# Binder variants against a Mov34/MPN/PAD-1 family protein

Target, a Mov34/MPN/PAD-1 family protein from Mycobacteriales (possibly a single domain): MNFSPSVIITDEAMDIMLTAGLAELPYETGGILAGFRTEDQVVVTRAAVVPDADSSRREYQLHKRSATEELARLKIGTSAVVGFVGDWHTHPADVPPSSIDVTSLEFVARSAGDLVALVVLPFHQGEPRPVHVRVGRQLGSARLNRRARVTIHHAPLTITSVKAEDLERSAESALKSKETPAT

Starting minibinder: MKMSSDEFLERALDAVAADMLKTKPAEKAREFGLKLIKVFAPKEKREEFEKILDELIEKYQKENQ

The predicted pose of the binder on its target:
Amino acid sequence: MNFSPSVIITDEAMDIMLTAGLAELPYETGGILAGFRTEDQVVVTRAAVVPDADSSRREYQLHKRSATEELARLKIGTSAVVGFVGDWHTHPADVPPSSIDVTSLEFVARSAGDLVALVVLPFHQGEPRPVHVRVGRQLGSARLNRRARVTIHHAPLTITSVKAEDLERSAESALKSKETPAT
Amino acid sequence: MKMSSDEFLERALDAVAADMLKTKPAEKAREFGLKLIKVFAPKEKREEFEKILDELIEKYQKENQ
Repeated sequence: MNFSPSVIITDEAMDIMLTAGLAELPYETGGILAGFRTEDQVVVTRAAVVPDADSSRREYQLHKRSATEELARLKIGTSAVVGFVGDWHTHPADVPPSSIDVTSLEFVARSAGDLVALVVLPFHQGEPRPVHVRVGRQLGSARLNRRARVTIHHAPLTITSVKAEDLERSAESALKSKETPAT
Repeated sequence: MKMSSDEFLERALDAVAADMLKTKPAEKAREFGLKLIKVFAPKEKREEFEKILDELIEKYQKENQ
């Protein structure tokens, strides 16, 4: 396989997820990821908590309406390049993403029609453990194939101290140059 | 959008040099550009992008004189 995606996450986004995860132990929590993409990178500049209204002890569920509302809230006052790039949740034990998590990522990638990230933050005895990252990639056009194929990839993670606003401004500048080459 | 990470980074570095050198010293522009290279470029390409960054800084320094 020649496609090798990577995920970049800001310290700001990581802190949101870790703080929320610690506060909710031993229960799972989660939410949405926002940022932008290159051809093979998902850049997470911001994260938000979307509480699961069903307080069962089962796996976290991200409800679409709540996710949409929180995304709209998160985008207020941010760059136009910022959009939905994935979701996250925690595990109260040190376990990787489940088959249910992978199936959910496939659905999210198909719905987005683009690269999306899944970030799973495991804990062990109240301590954070190494993060698990997956990228879902929709292949082909939904216009040509109603059941567009999705592939799931392990992805290396880079955590950066570059501020969300600075990364977002860089993306704006890169896109602007492509649209108006004369300037 | 179909922009590769290499193309994205090159355009981002161009913008850094063009914009930051209007108000900040070259050392600050280079410092930020190096941070972007560390974020977006694979290790084996970092030296190549550092040369590009230095060329861009030199270019925009001349234009600002």

All structures and effects on binding described here were computed, not measured.

## L36I

L36I, in the binder's second helix, ranked worse than the starting design. Leu36 had grazed the target's Leu167 and Ser170, and isoleucine added only a faint touch on Val162. The binder's Phe32 and Lys35 lost their contact with that valine, suggesting that the branched side chain disturbed its neighbours.

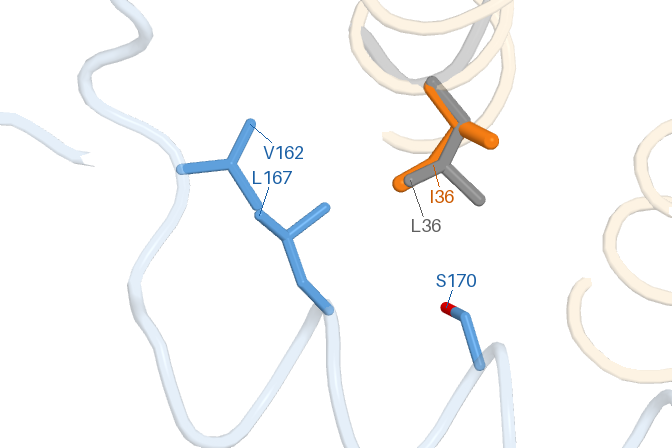
L36I near target Val162, Leu167 and Ser170, with the old side chain gray, the new one orange and target residues blue. These views use one predicted model apiece and draw its polar contacts as dashes; only those that persist from model to model count as bonds in the text.

## R11E

R11E, in the first helix, was expected to reduce affinity. Arg11 had lain along the target's Ala174, Ser177 and Lys178, hydrogen-bonding to the Ser177 backbone. Glutamate reached Ala174 and bonded to Ser177 but no longer met Lys178, despite their opposite charges. Binder Phe32 also left target Val162.

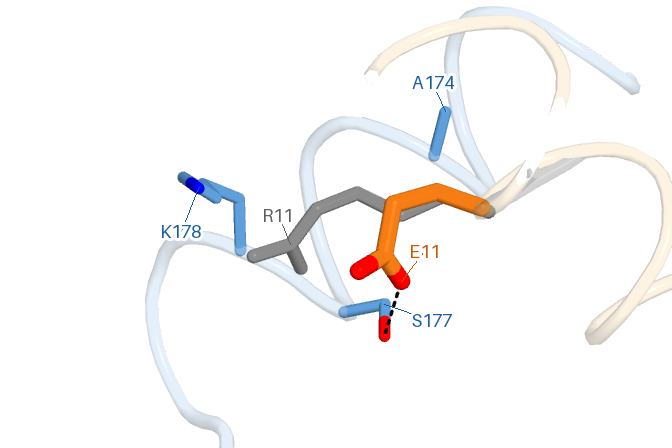
R11E with target Ala174, Ser177 and Lys178.

## K2W

In the binder's N-terminal loop, K2W ranked worse. Lys2 had only skimmed the target's Glu39 and Lys178, whereas tryptophan rested against Arg37, Thr38, Glu39 and Asp114 and hydrogen-bonded to the last. These richer contacts do not explain the decline.

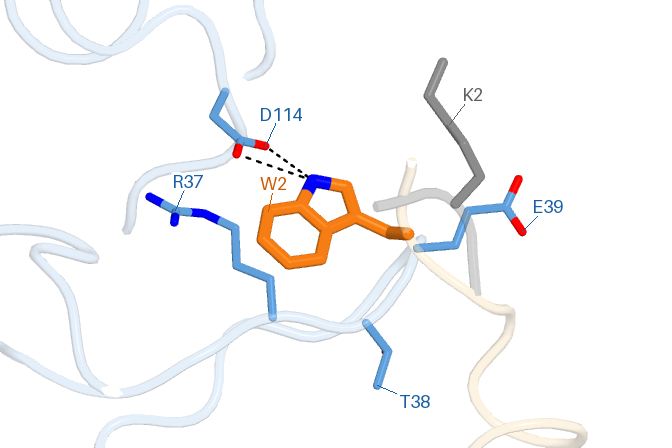
K2W beside target Arg37, Thr38, Glu39 and Asp114.

## A12I

A12I also ranked below the starting design. Ala12, in the first helix, had sat lightly against the target's Ser170 and Ala174. Isoleucine pressed on Ser170 alone, while binder Phe32 and Lys35 parted from target Val162. The extra bulk may have shifted the binder's helices.

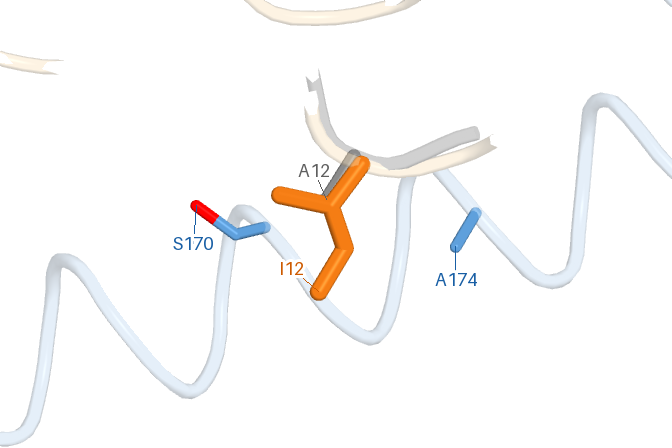
A12I with target Ser170 and Ala174.

## F32K

F32K was expected to enhance affinity and became the incumbent. Phe32, in the second helix, had leaned on the target's Val162 and Asp166. Lysine made no lasting target contact, and binder Lys35 let go of Val162.

The gains appeared elsewhere: the backbones of binder Met1, Lys2 and Ser5 formed hydrogen bonds with the target's Arg37 backbone, Lys178 and Asp40, respectively. Removing the ring may have let the N-terminus settle more closely.

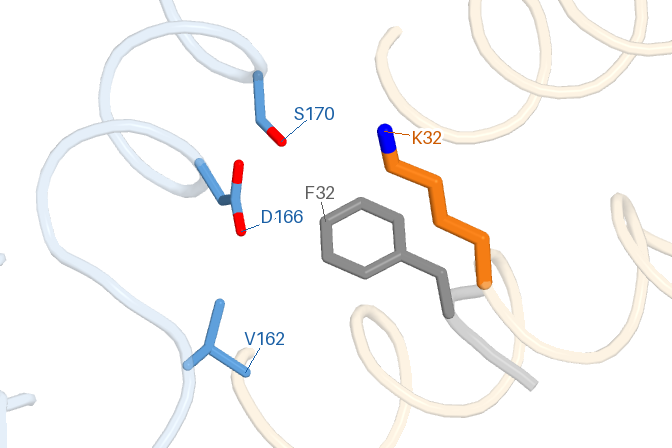
F32K near target Val162, Asp166 and Ser170.

## A15S

Added to the F32K incumbent, A15S ranked far worse. Ala15, in the first helix, had just reached the target's Ser173, and serine formed a hydrogen bond to it. However, the N-terminal bonds gained with F32K disappeared, and their loss probably outweighed the new one.

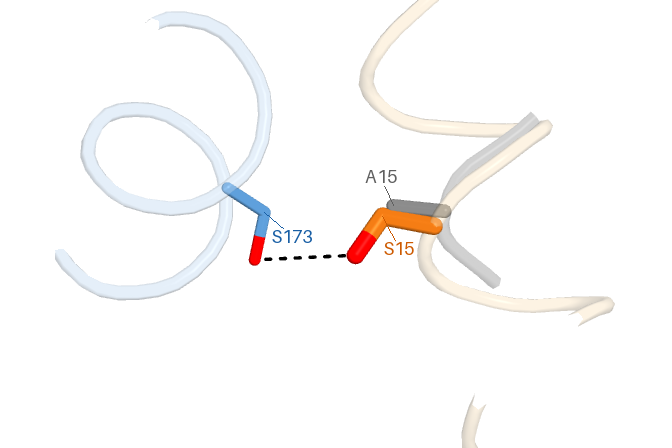
A15S beside target Ser173.

## E7F

A large drop in predicted affinity followed E7F. Glu7, in the first helix, had brushed the target's Lys178, while phenylalanine covered Ala174, Ser177 and Lys178. Binder Lys2 gained contacts too, including a salt bridge to target Asp114.

Yet binder Met1 lost its backbone bond to target Arg37 and its contact with Leu175, and Met3 left target Lys178. The ring seems to have displaced the N-terminal loop.

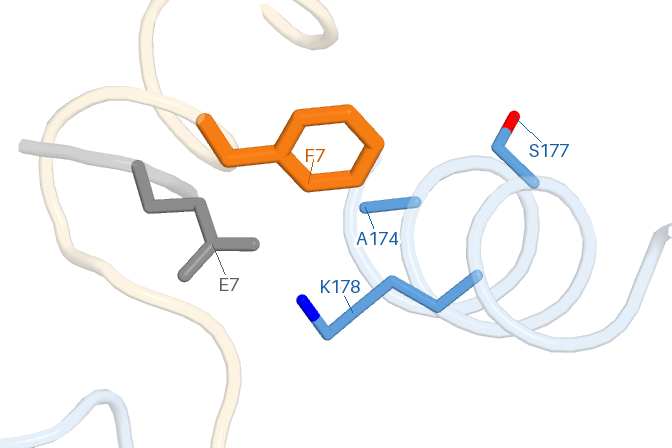
E7F with target Ala174, Ser177 and Lys178.

## S5K

S5K ranked far below the incumbent. Ser5, at the start of the first helix, had hydrogen-bonded to the target's Asp40 through both backbone and side chain. Lysine substituted a salt bridge and kept the contact with target Gln41, while binder Lys2 and Lys32 paired with target Asp114 and Asp166.

These charge pairs apparently could not offset what else was lost: the Met1 bond to target Arg37, and the hydrophobic contacts of binder Val39 and Phe40 with target Val162 and Phe36, respectively.

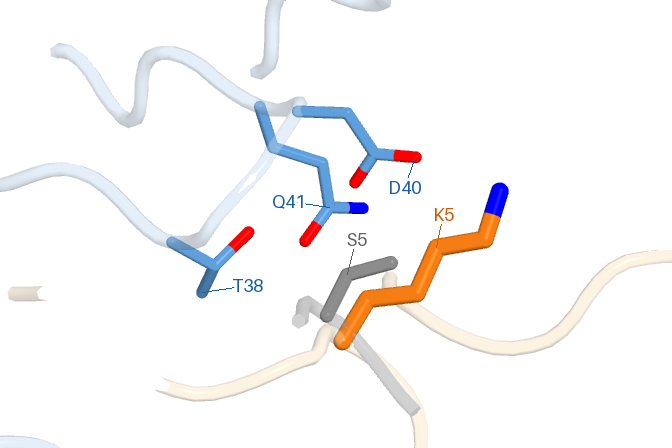
S5K near target Thr38, Asp40 and Gln41.

## R11S

R11S was expected to reduce affinity sharply. Serine stayed against the target's Ala174 and bonded to its backbone, but gave up arginine's hydrogen bonds to Ser177 and contact with Lys178. As with glutamate, a shorter side chain appeared unable to span this stretch of target helix.

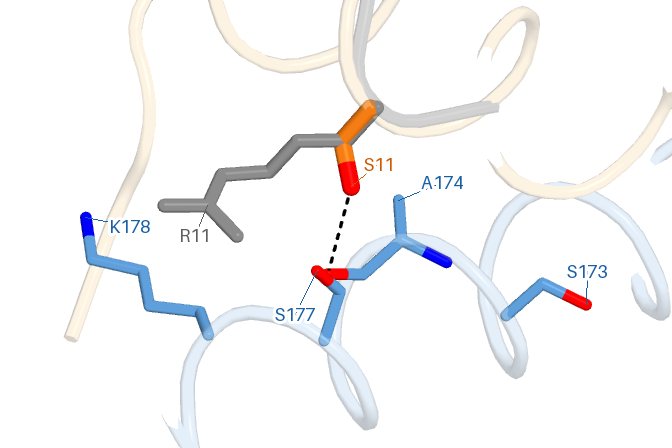
R11S with target Ser173, Ala174, Ser177 and Lys178.

## S4H

S4H ranked better and was carried forward with F32K as the new incumbent. Ser4, in the N-terminal loop, had made only glancing contact with the target's Thr38, Glu39 and Asp40. Histidine lay against Asp40 and hydrogen-bonded to it. Its longer, polar side chain plausibly suited this acidic loop, and no established contact elsewhere was lost.

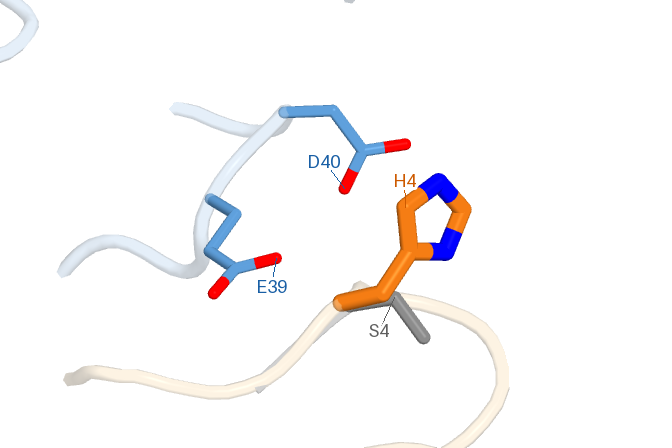
S4H beside target Glu39 and Asp40.

## K2W with F32K and S4H

On this incumbent, K2W again ranked worse. The backbone hydrogen bond from Lys2 to the target's Lys178 vanished, and tryptophan merely grazed Glu39. The lost bond may have mattered here, though it cannot account for the earlier K2W result.

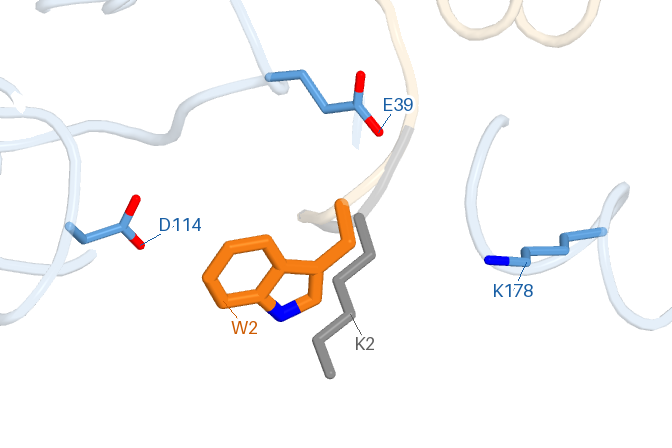
K2W with target Glu39, Asp114 and Lys178.

## L36F

Predicted affinity fell steeply with L36F. Phenylalanine sat more firmly on the target's Ser170 than leucine had. However, binder Met1 came away from target Arg37 and Thr38, and binder Phe40 from target Phe36. As with isoleucine, a different shape here seemed to unsettle other contacts.

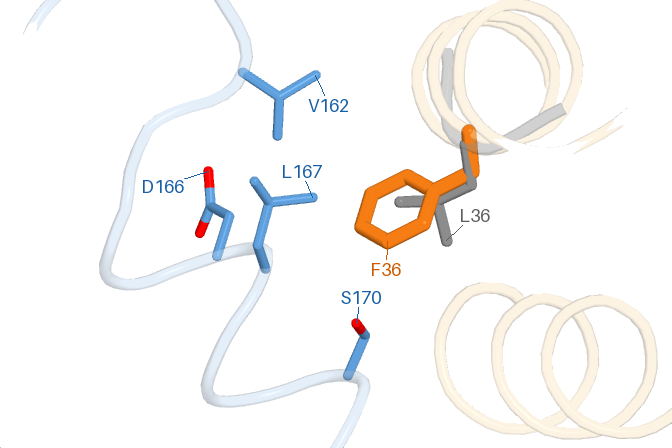
L36F near target Val162, Asp166, Leu167 and Ser170.

## M1R

M1R ranked far worse than the incumbent. Met1 had nestled among the target's Thr38, Ala171 and Leu175, with its backbone bonded to that of Arg37. Arginine abandoned this largely nonpolar site, probably a poor home for a charge, and made only a backbone bond to Lys178. Binder Lys2, Phe8 and Phe40 also lost contacts.

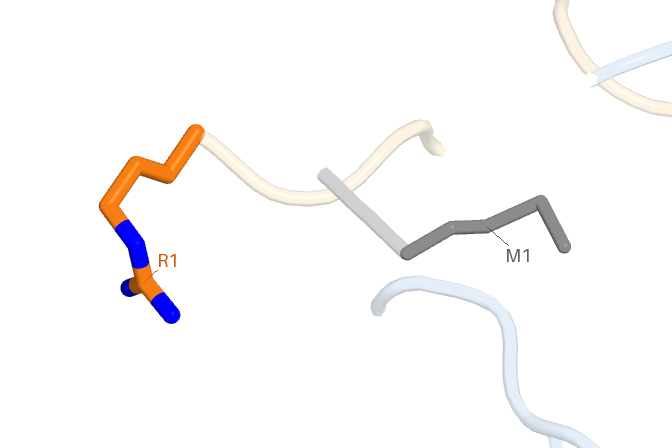
M1R, with the old binder laid onto the new pose and no target residue close enough to draw.

## L36H

L36H was expected to reduce affinity greatly. Histidine turned leucine's light touch on the target's Ser170 into a hydrogen bond, but binder Met1 left target Thr38 and Ala171, and Phe40 left target Val43. Leucine's value may therefore lie in supporting the binder's shape more than in touching the target.

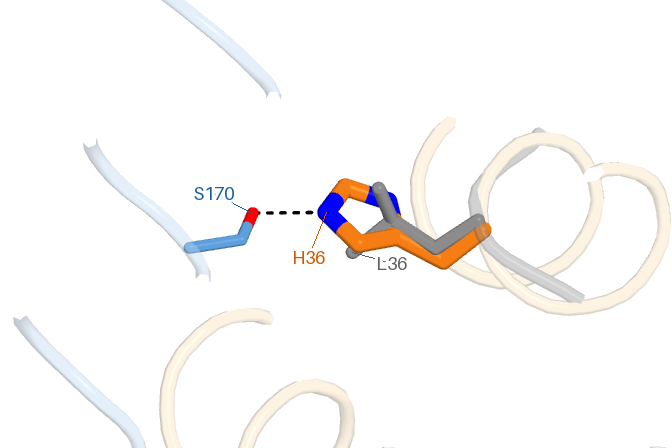
L36H beside target Ser170.

## R11S with F32K and S4H

With His4 present, R11S still ranked far worse. Of arginine's contacts with the target's Ala174, Ser177 and Lys178, serine kept only Ala174 and made no hydrogen bond. Binder Met1 also slipped off target Thr38. The result again pointed to a need for arginine's reach.

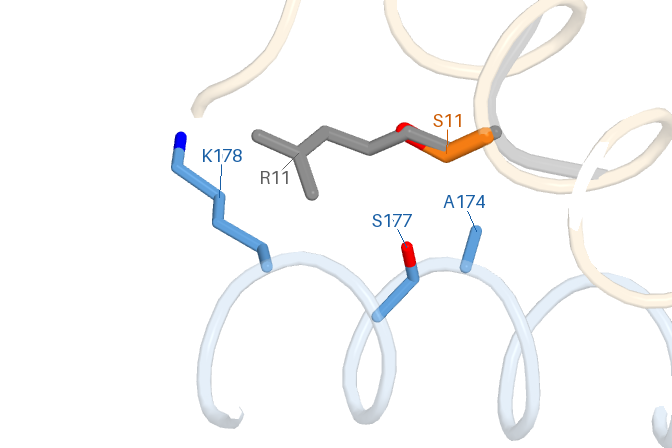
R11S with target Ala174, Ser177 and Lys178.

## M1S

M1S ranked worse than the incumbent. Like arginine, serine traded methionine's contacts for a backbone bond to the target's Lys178. Binder Lys2 moved onto target Arg37, Thr38 and Glu39 but lost its own bond to Lys178, while Phe8 left target Ser170 and Arg11 lost a bond to target Ser177. Methionine's hydrophobic side chain probably helped hold the terminus in place.

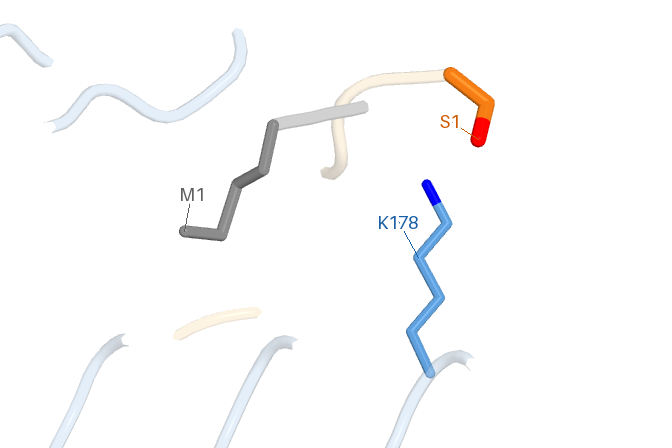
M1S near target Lys178, with the old binder laid onto the new pose.

## The final design

The best design carried F32K and S4H. It ranked better than the start, and its interface was predicted with confidence.

Final sequence: MKMHSDEFLERALDAVAADMLKTKPAEKAREKGLKLIKVFAPKEKREEFEKILDELIEKYQKENQ

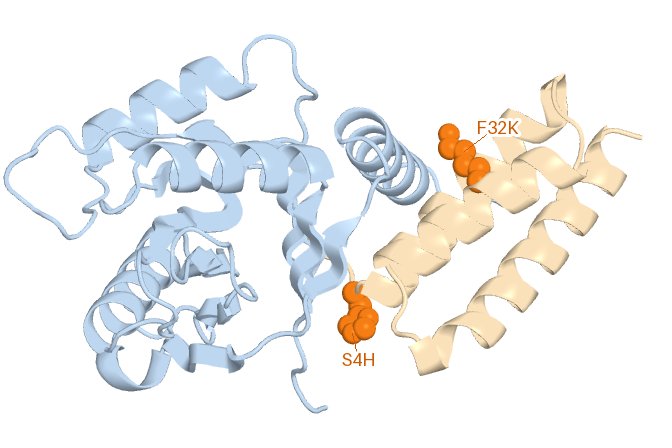
The final complex, with the target pale blue, the binder pale orange and side chains that differ from the start as orange spheres.

## What the target wants from a binder

The predictions favored an N-terminus held along the target's Arg37–Asp40 loop. Binder Met1 and Met3 supplied backbone hydrogen bonds there and nonpolar contact with the target's Ala171–Lys178 helical stretch. Polar His4 and small Ser5 bonded to target Asp40, and the long Arg11 spanned target Ala174, Ser177 and Lys178.

Binder Phe8, Val39 and Phe40 provided hydrophobic cover for target residues including Ile8, Phe36, Val43, Val162 and Leu167. They were never varied, so their importance is inferred from contacts alone.

The predictions also preferred lysine to phenylalanine at binder position 32, leucine at 36 and alanine at 12 and 15. They disfavored replacing Met1 with a polar or charged residue, shortening Arg11, lengthening Ser5 to lysine, and placing aromatic rings at 2 or 7. A new hydrogen bond or salt bridge was generally a poor trade when it came with a loosened N-terminal anchor or lost hydrophobic contacts.